Mutational analysis of a nanobody designed against a PerC family regulator

The target was a PerC family transcriptional regulator from Escherichia coli, possibly a single domain of it.

Target sequence: MIEDSKAFELEARGFYRRAAARWADVIMLVNSDEEREQAVKRRSACIRKVKGVTINRKTGKLQKFTGSHQSCTF

Starting nanobody, numbered sequentially along the chain: QVQLVESGGGSAQPGGSLRLSCAVSGSISDLIYAGWFRQAPGKQRELVARINGAGTLTNYADSVKGRFTISRDNGWNTVYLQSNSLKPEDSAVYYCNVFADPIGDIDAYDYWGQGTQVTVSS

This is the structural model for those sequences.
């Protein structure tokens, strides 16, 4: 399991744009393909929260949240 | 379609320098990092250098620190590797790599060039 205390703290505080930027740095710094793949997934999830989107399971394409999503503060 | 073409390889004497260039073409919505890898005969491909999309963070293999510098132009049309104080053990095929989201759908992919040969005489 990929670990980065700074990125986790930013996610917990709802700072998803900053968390995504931190995960992008983690991607460059890890030594294994497994860790890199996990960090990539974390970054992508944070960006989706910033944009208010999710993955449509049937098409694999992005779609917006409906209703009361909350934007991140960056 | 993102395409990468390396150039600037060739032969060098020990202690010499080469500047490798990687021409980046095609649409890129979000560039996460660019980098250089190398592979010598009989060895696994290894990281040489990476630079993030913002240009604020670099990562180098220990074997090249202080001798090699990764950089890029404005607009990310070209990624460079300035390779100084070359040693015979630097001889390898050098590959440009970009990890990027080409269309803005958040999914990122690795793109690779075809490689350029660097040979440092022993």
């Amino acid at each position: 399991m990929i670990e980065d205390s700074k990125a986790f703290e930013l996610e917990a505080r709802g700072f998803y744009r900053r968390a995504a930027a931190r995960w992008a740095d983690v991607i460059m710094l890890v030594n294994s393909d497994e860790e890199r793949e996990q960090a990539v997934k974390r970054r992508s999830a944070c960006i989706r929260k910033v944009k208010g989107v999710t993955i449509n399971r049937k098409t694999g394409k992005l779609q917006k949240f409906t209703g009361s999503h909350q934007s991140c503060t960056f | 379609q993102v395409q990468l073409v390396e150039s600037g390889g060739g032969s060098a004497q020990p202690g010499g320098s080469l500047r490798l260039s990687c021409a980046v073409s095609g649409s890129i919505s979000d560039l996460i990092y660019a980098g250089w890898f190398r592979q010598a005969p009989g060895k696994q491909r290894e990281l040489v250098a990476r630079i993030n999309g913002a240009g604020t963070l670099t990562n180098y293999a220990d074997s090249v620190k202080g001798r090699f510098t990764i950089s890029r132009d404005n607009g990310w049309n070209t990624v460079y590797l300035q390779s100084n104080s070359l040693k015979p053990e630097d001889s390898a095929v050098y590959y440009c790599n970009v990890f990027a989201d080409p269309i803005g759908d958040i999914d990122a992919y690795d793109y690779w060039g075809q490689g350029t040969q660097v040979t440092v005489s022993s």

All structures and changes in binding described here were predicted by computation, and none was measured.

1. The mutant p.Asp30Phe/p.Asp110Asn was predicted to bind more weakly than the starting design, which remained the current lead. The binder's Asp30 in CDR1 and Asp110 in CDR3 had formed salt bridges with target Arg43 and Arg36, respectively. The mutant could not be placed reliably on the target. Losing negative charge opposite these arginines was a plausible cause, although the two mutations could not be judged separately.

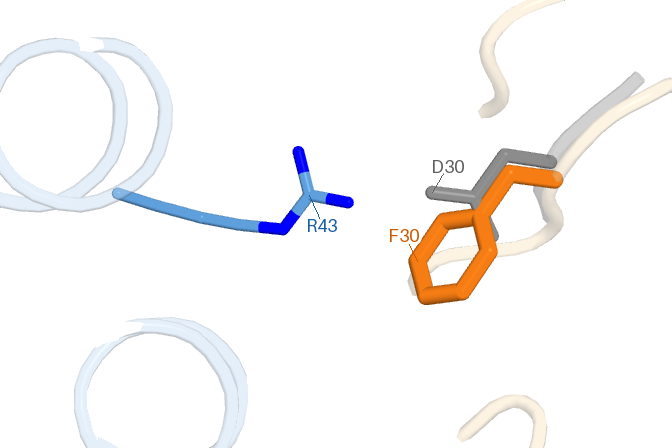
The p.Asp30Phe site with target Arg43; in the close-ups, old side chains are gray, new ones orange and target residues blue. Each close-up shows one of several predicted models, with close polar atoms joined by dashes; the text counts only contacts that most of the models share.

2. According to the structural model, p.Asp30Ile/p.Ile32Arg greatly decreased binding, and it was discarded. Both CDR1 residues had faced target Arg43, Asp30 pairing with its charge and Ile32 resting against it. The mutant's arrangement was uncertain, but removing an acid while adding a base beside an arginine may have turned attraction into repulsion.

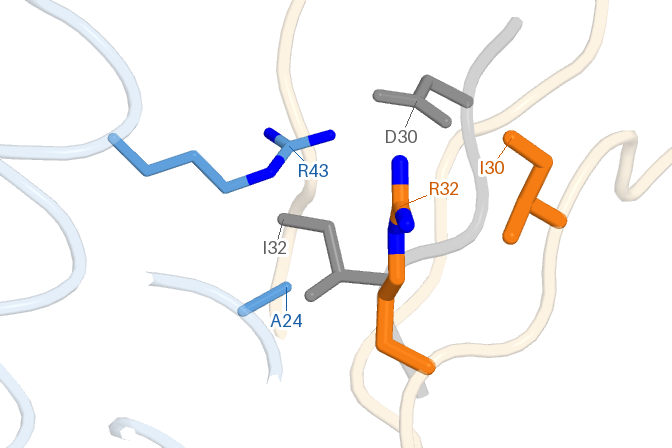
The p.Asp30Ile/p.Ile32Arg sites with target Ala24 and Arg43.

3. Predicted affinity for p.Asp101Asn/p.Ile103Pro was improved, and this mutant became the current lead. Neither CDR3 position had made a lasting contact. Asn101 now formed a hydrogen bond with target Arg43, while Pro103 stayed free of the target. Elsewhere, binder Ile32 gained contact with target Ile27, and binder Arg50 lost its hydrogen bond to the backbone of target Met28. The new bond may have helped, as may stiffening of the loop by proline.

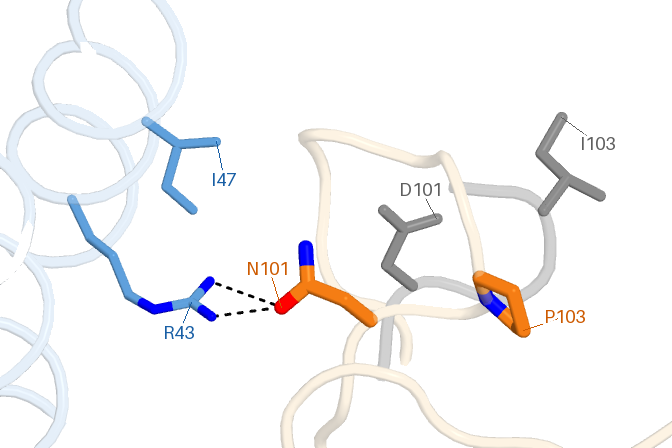
The p.Asp101Asn/p.Ile103Pro sites with target Arg43 and Ile47.

4. The computed consequence of p.Ile32Arg/p.Ile106Tyr was much weaker binding, so the current lead was kept. Binder Ile32 had lain against target Ala24, Ile27 and Arg43, and Ile106 in CDR3 against target Ser44, Ile47, Arg48 and Lys51. No dependable complex emerged. Arginine at position 32 had again accompanied a large loss, perhaps because it brought positive charge near Arg43, but the bulky tyrosine could also have fitted poorly.

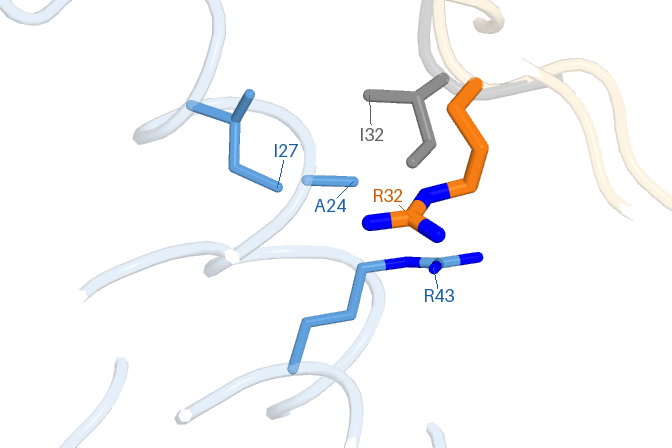
The p.Ile32Arg site, laid onto the earlier design's pose, with target Ala24, Ile27 and Arg43.

5. Relative to the current lead, the predicted outcome for p.Phe99Asp was a large loss, and it was not retained. The CDR3 phenylalanine had covered target Ile27 and Val40, and the mutant had no well-defined binding mode. Here the loss belonged to one mutation. A short, charged side chain was probably a poor substitute for an aromatic ring on this nonpolar patch, despite the arginines nearby.

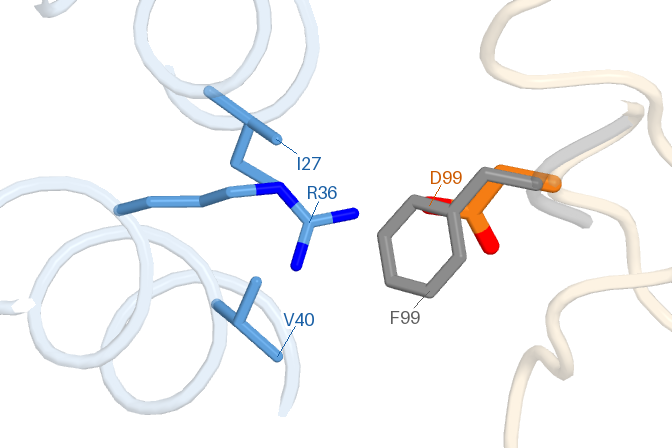
The p.Phe99Asp site, laid onto the earlier design's pose, with target Ile27, Arg36 and Val40.

6. The mutant p.Gly104Glu was predicted to bind about as strongly as the current lead and was not carried forward. Neither glycine nor glutamate at this CDR3 position engaged the target consistently. Binder Asn52 lost contact with target Met28, and binder Ile106 with target Ser44, at no evident cost. The position appeared to tolerate an acid without benefiting from it.

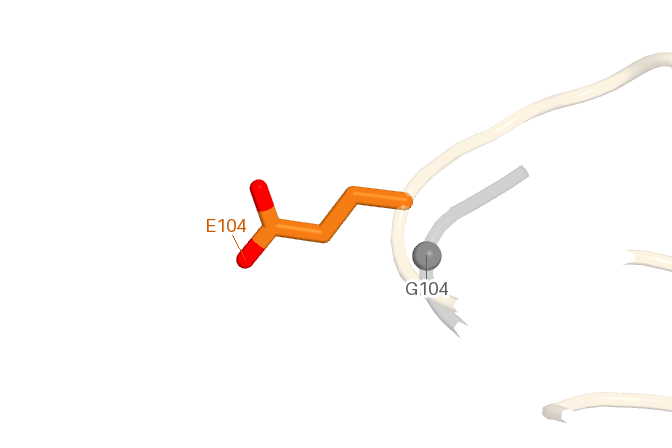
The p.Gly104Glu site, with no target residue close enough to be drawn.

7. In the structural model, p.Asn52Phe/p.Asn59Tyr sharply decreased binding, leaving the current lead in place. In CDR2, Asn52 had hydrogen-bonded to target Asp25 and lain against Met28, while Asn59 had bonded to the Met28 backbone. The mutant's position on the target was unresolved. Aromatic rings may have crowded this site or failed to replace the short-reach hydrogen bonds of the amides.

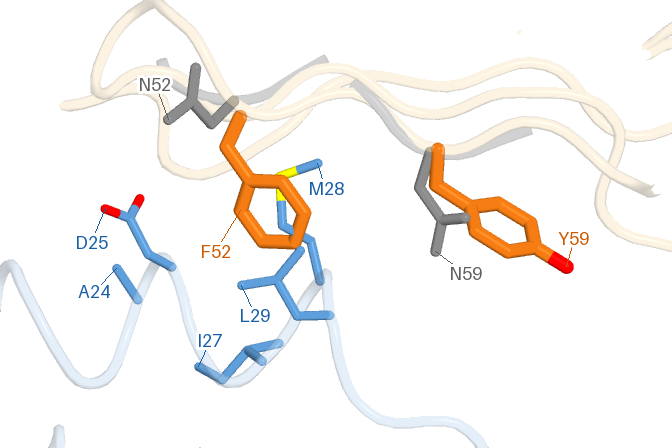
The p.Asn52Phe/p.Asn59Tyr sites, laid onto the earlier design's pose, with target Ala24, Asp25, Ile27, Met28 and Leu29.

8. Predicted affinity for p.Phe99Gly/p.Asp107Leu was severely compromised, and the mutant was set aside. Binder Phe99 had covered target Ile27 and Val40, whereas Asp107 in CDR3 had only grazed target Ser44. The model gave no trustworthy placement. Removing the ring could have sufficed, given the result with aspartate at position 99, but a cost from Leu107 was not excluded.

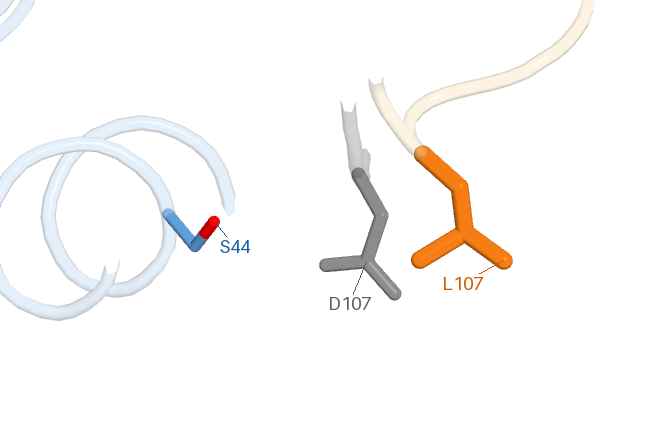
The p.Asp107Leu site, laid onto the earlier design's pose, with target Ser44.

9. The modelled consequence of p.Ile32Tyr/p.Asn52Lys was weakened binding, and the current lead stood. The binder shifted on the target. Tyr32 kept target Ile27 and Arg43 but exchanged Ala24 for Val40, and Lys52 replaced the hydrogen bond to target Asp25 with a salt bridge while contacting Ala24 and Met28. The bond to the Met28 backbone passed from binder Asn59 to Arg50, binder Leu57 left Asp25, and binder Asp107 approached the like-charged target Glu37. The larger side chains may have forced a rearrangement that cost more than the salt bridge returned.

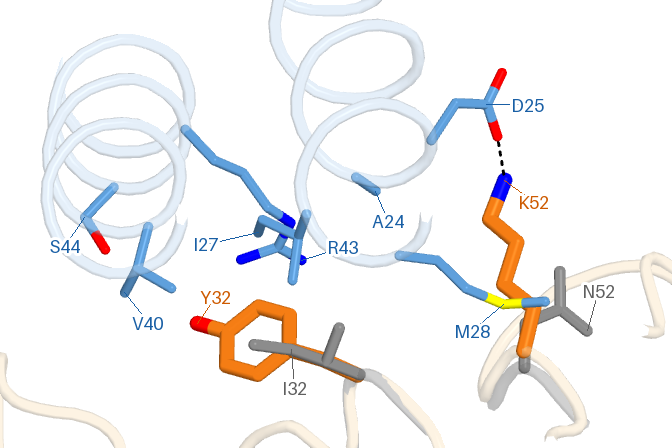
The p.Ile32Tyr/p.Asn52Lys sites, with the old binder laid onto the new pose, and target Ala24, Asp25, Ile27, Met28, Val40, Arg43 and Ser44.

10. Against the current lead, the predicted outcome for p.Asp105Glu was a gain, and the mutation was carried forward. It lengthened a CDR3 side chain by a methylene group while keeping its charge. Neither residue made a stable contact with the target, so the contacts did not explain the improvement.

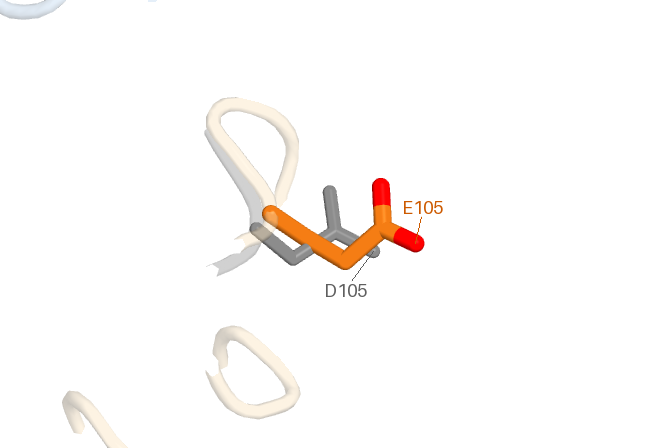
The p.Asp105Glu site, with no target residue close enough to be drawn.

11. The mutant p.Arg50Phe/p.Leu57Ile was predicted to bind far more weakly than the current lead and was dropped. In that lead, Arg50 of CDR2 lay against target Met28 and was again hydrogen-bonded to its backbone, though close to the like-charged target Arg36. Phe50 kept only the nonpolar contact, while Ile57 met target Asp25 and Met28 as leucine had. Relieving the charge proximity brought no net benefit. The missing bond may have contributed, but an earlier lead had done without it, so the contacts explained the loss only partly.

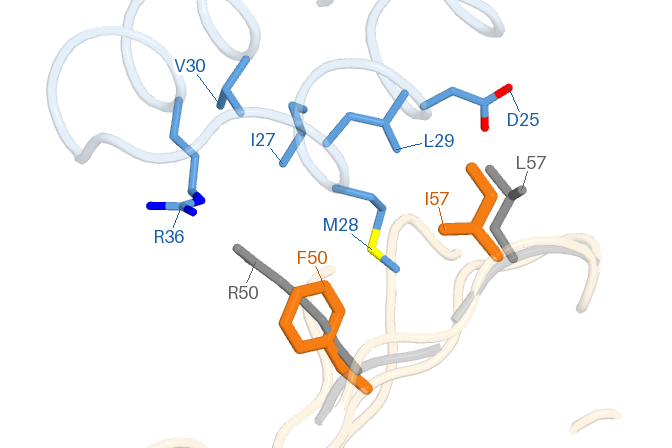
The p.Arg50Phe/p.Leu57Ile sites with target Asp25, Ile27, Met28, Leu29, Val30 and Arg36.

12. According to the model, p.Leu57Tyr/p.Asp110Asn increased binding, making this mutant the current lead. Tyr57 retained target Asp25 and Met28 and extended to Leu29, whereas Asn110 gave up the salt bridge to target Arg36. Binder Arg50 came to rest against Arg36, binder Tyr33 lost its hydrogen bond to that arginine, and binder Ile32 and Phe99 withdrew from target Ala24 and Ile27, respectively. The ring's wider coverage plausibly helped, although it was not tested alone. The Asp110 bridge was dispensable here, which pointed toward Asp30 as the source of the first mutant's loss.

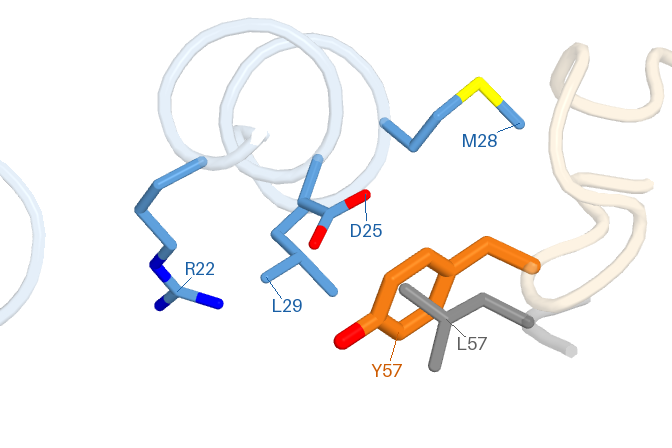
The p.Leu57Tyr site with target Arg22, Asp25, Met28 and Leu29.

13. Predicted affinity for p.Phe99Leu/p.Ile106Leu was reduced, and neither mutation was kept. Leu99 only brushed target Val40, against which phenylalanine had rested. Leu106 retained target Arg48 and Lys51 but lost Ser44 and Ile47. A new salt bridge between binder Asp107 and Arg48 did not compensate. Both substitutions were nonpolar, suggesting that size or branching mattered in addition to hydrophobicity.

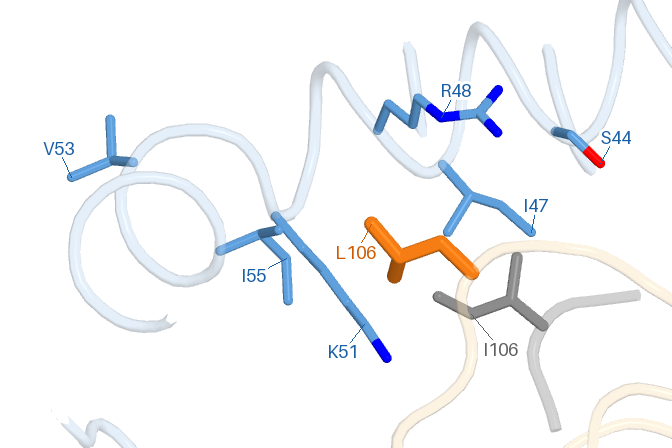
The p.Ile106Leu site with target Ser44, Ile47, Arg48, Lys51, Val53 and Ile55.

14. The computed consequence of p.Ile106Gln/p.Asp107His was greatly weakened binding, and the current lead was unchanged. Binder Ile106 had spanned target Ser44, Ile47, Arg48 and Lys51, and Asp107 had by now formed a hydrogen bond with Ser44. The mutant could not be positioned with confidence. Glutamine probably suited the nonpolar portions of those side chains poorly, and histidine removed an acid from a basic neighborhood.

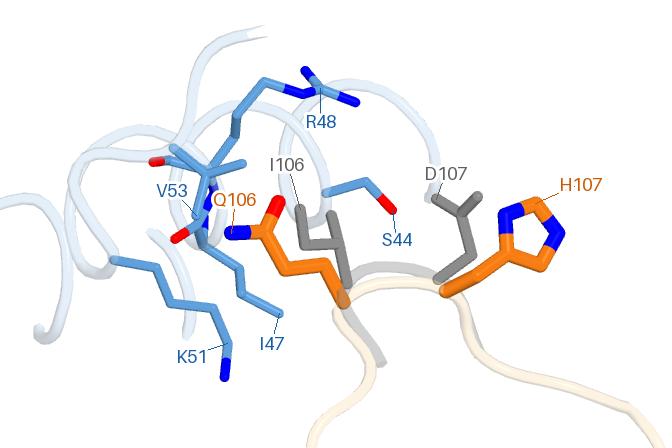
The p.Ile106Gln/p.Asp107His sites, laid onto the earlier design's pose, with target Ser44, Ile47, Arg48, Lys51 and Val53.

15. Compared with the current lead, the predicted outcome for p.Thr58Ser/p.Asp107His was a large loss, so it too was discarded. Thr58 in CDR2 had made only marginal contact with target Met28, while binder Asp107 had bonded to target Ser44. The mutant's contacts could not be assigned reliably. Because the change to serine was mild and His107 had already accompanied a large loss, the histidine was the likelier cause.

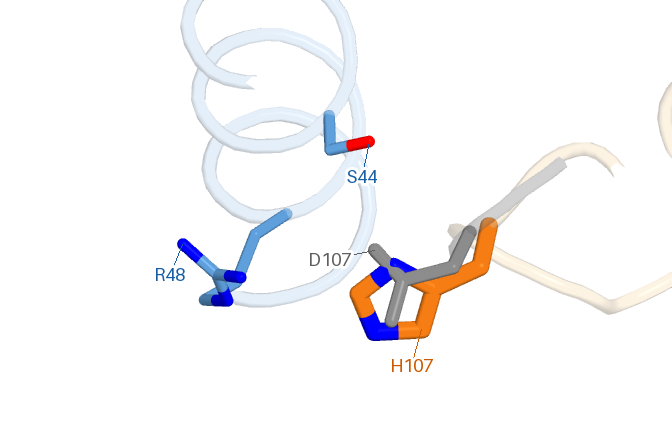
The p.Asp107His site with target Ser44 and Arg48.

16. The mutant p.Asn101Tyr/p.Ala108Asp was predicted to bind much more weakly than the current lead and was not adopted. In CDR3, Asn101 had hydrogen-bonded to target Arg43, and Ala108 had lightly touched the same residue. No convincing complex was obtained. Tyrosine may have been too large to preserve the bond, or aspartate may have disturbed the loop despite its complementary charge.

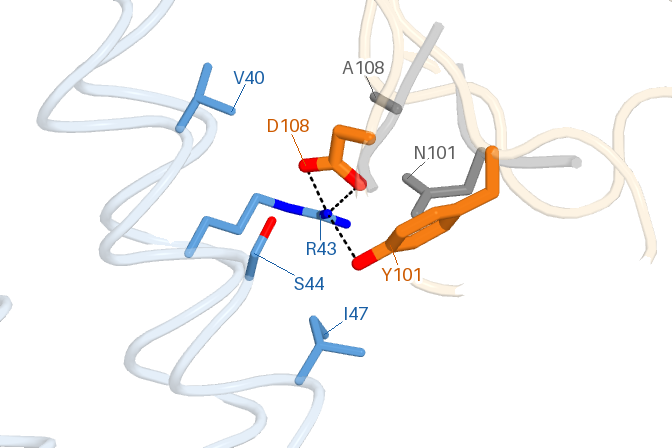
The p.Asn101Tyr/p.Ala108Asp sites with target Val40, Arg43, Ser44 and Ile47.

The best design overall was mutant 12, which carried p.Leu57Tyr/p.Asp101Asn/p.Ile103Pro/p.Asp105Glu/p.Asp110Asn. It was predicted to bind far more strongly than the starting nanobody, and its interface was modelled with confidence.

Final sequence: QVQLVESGGGSAQPGGSLRLSCAVSGSISDLIYAGWFRQAPGKQRELVARINGAGTYTNYADSVKGRFTISRDNGWNTVYLQSNSLKPEDSAVYYCNVFANPPGEIDAYNYWGQGTQVTVSS

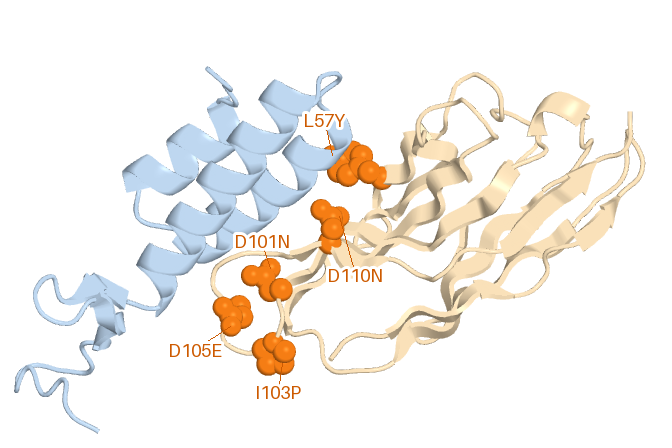
The final complex, with the target pale blue, the binder pale orange and the side chains that differ from the start as orange spheres.

Taken together, the predictions favored a binder that covered the nonpolar surfaces of this helical site and placed small polar groups beside them. Around target Met28, they favored Tyr33, Arg50 and Asn52 against the side chain, Asn59 bonded to the backbone, and an aromatic residue at position 57 reaching Leu29. They also favored the ring of Phe99 over target Val40 and compact, branched isoleucines at position 32, against target Ile27 and Arg43, and at position 106, along target Ser44, Ile47, Arg48 and Lys51. The preferred polar partners were binder Asp30 and Asn101 for target Arg43, and binder Asp107 for target Ser44, whereas a salt bridge to target Arg36 was not required.

The predictions argued against shrinking Phe99, replacing either isoleucine or Arg50, removing the acid at position 30 or 107, and putting positive charge at position 32 or bulky side chains at positions 52, 59 and 101. Apart from the need for Phe99, these preferences rested on paired mutations and were correspondingly less certain.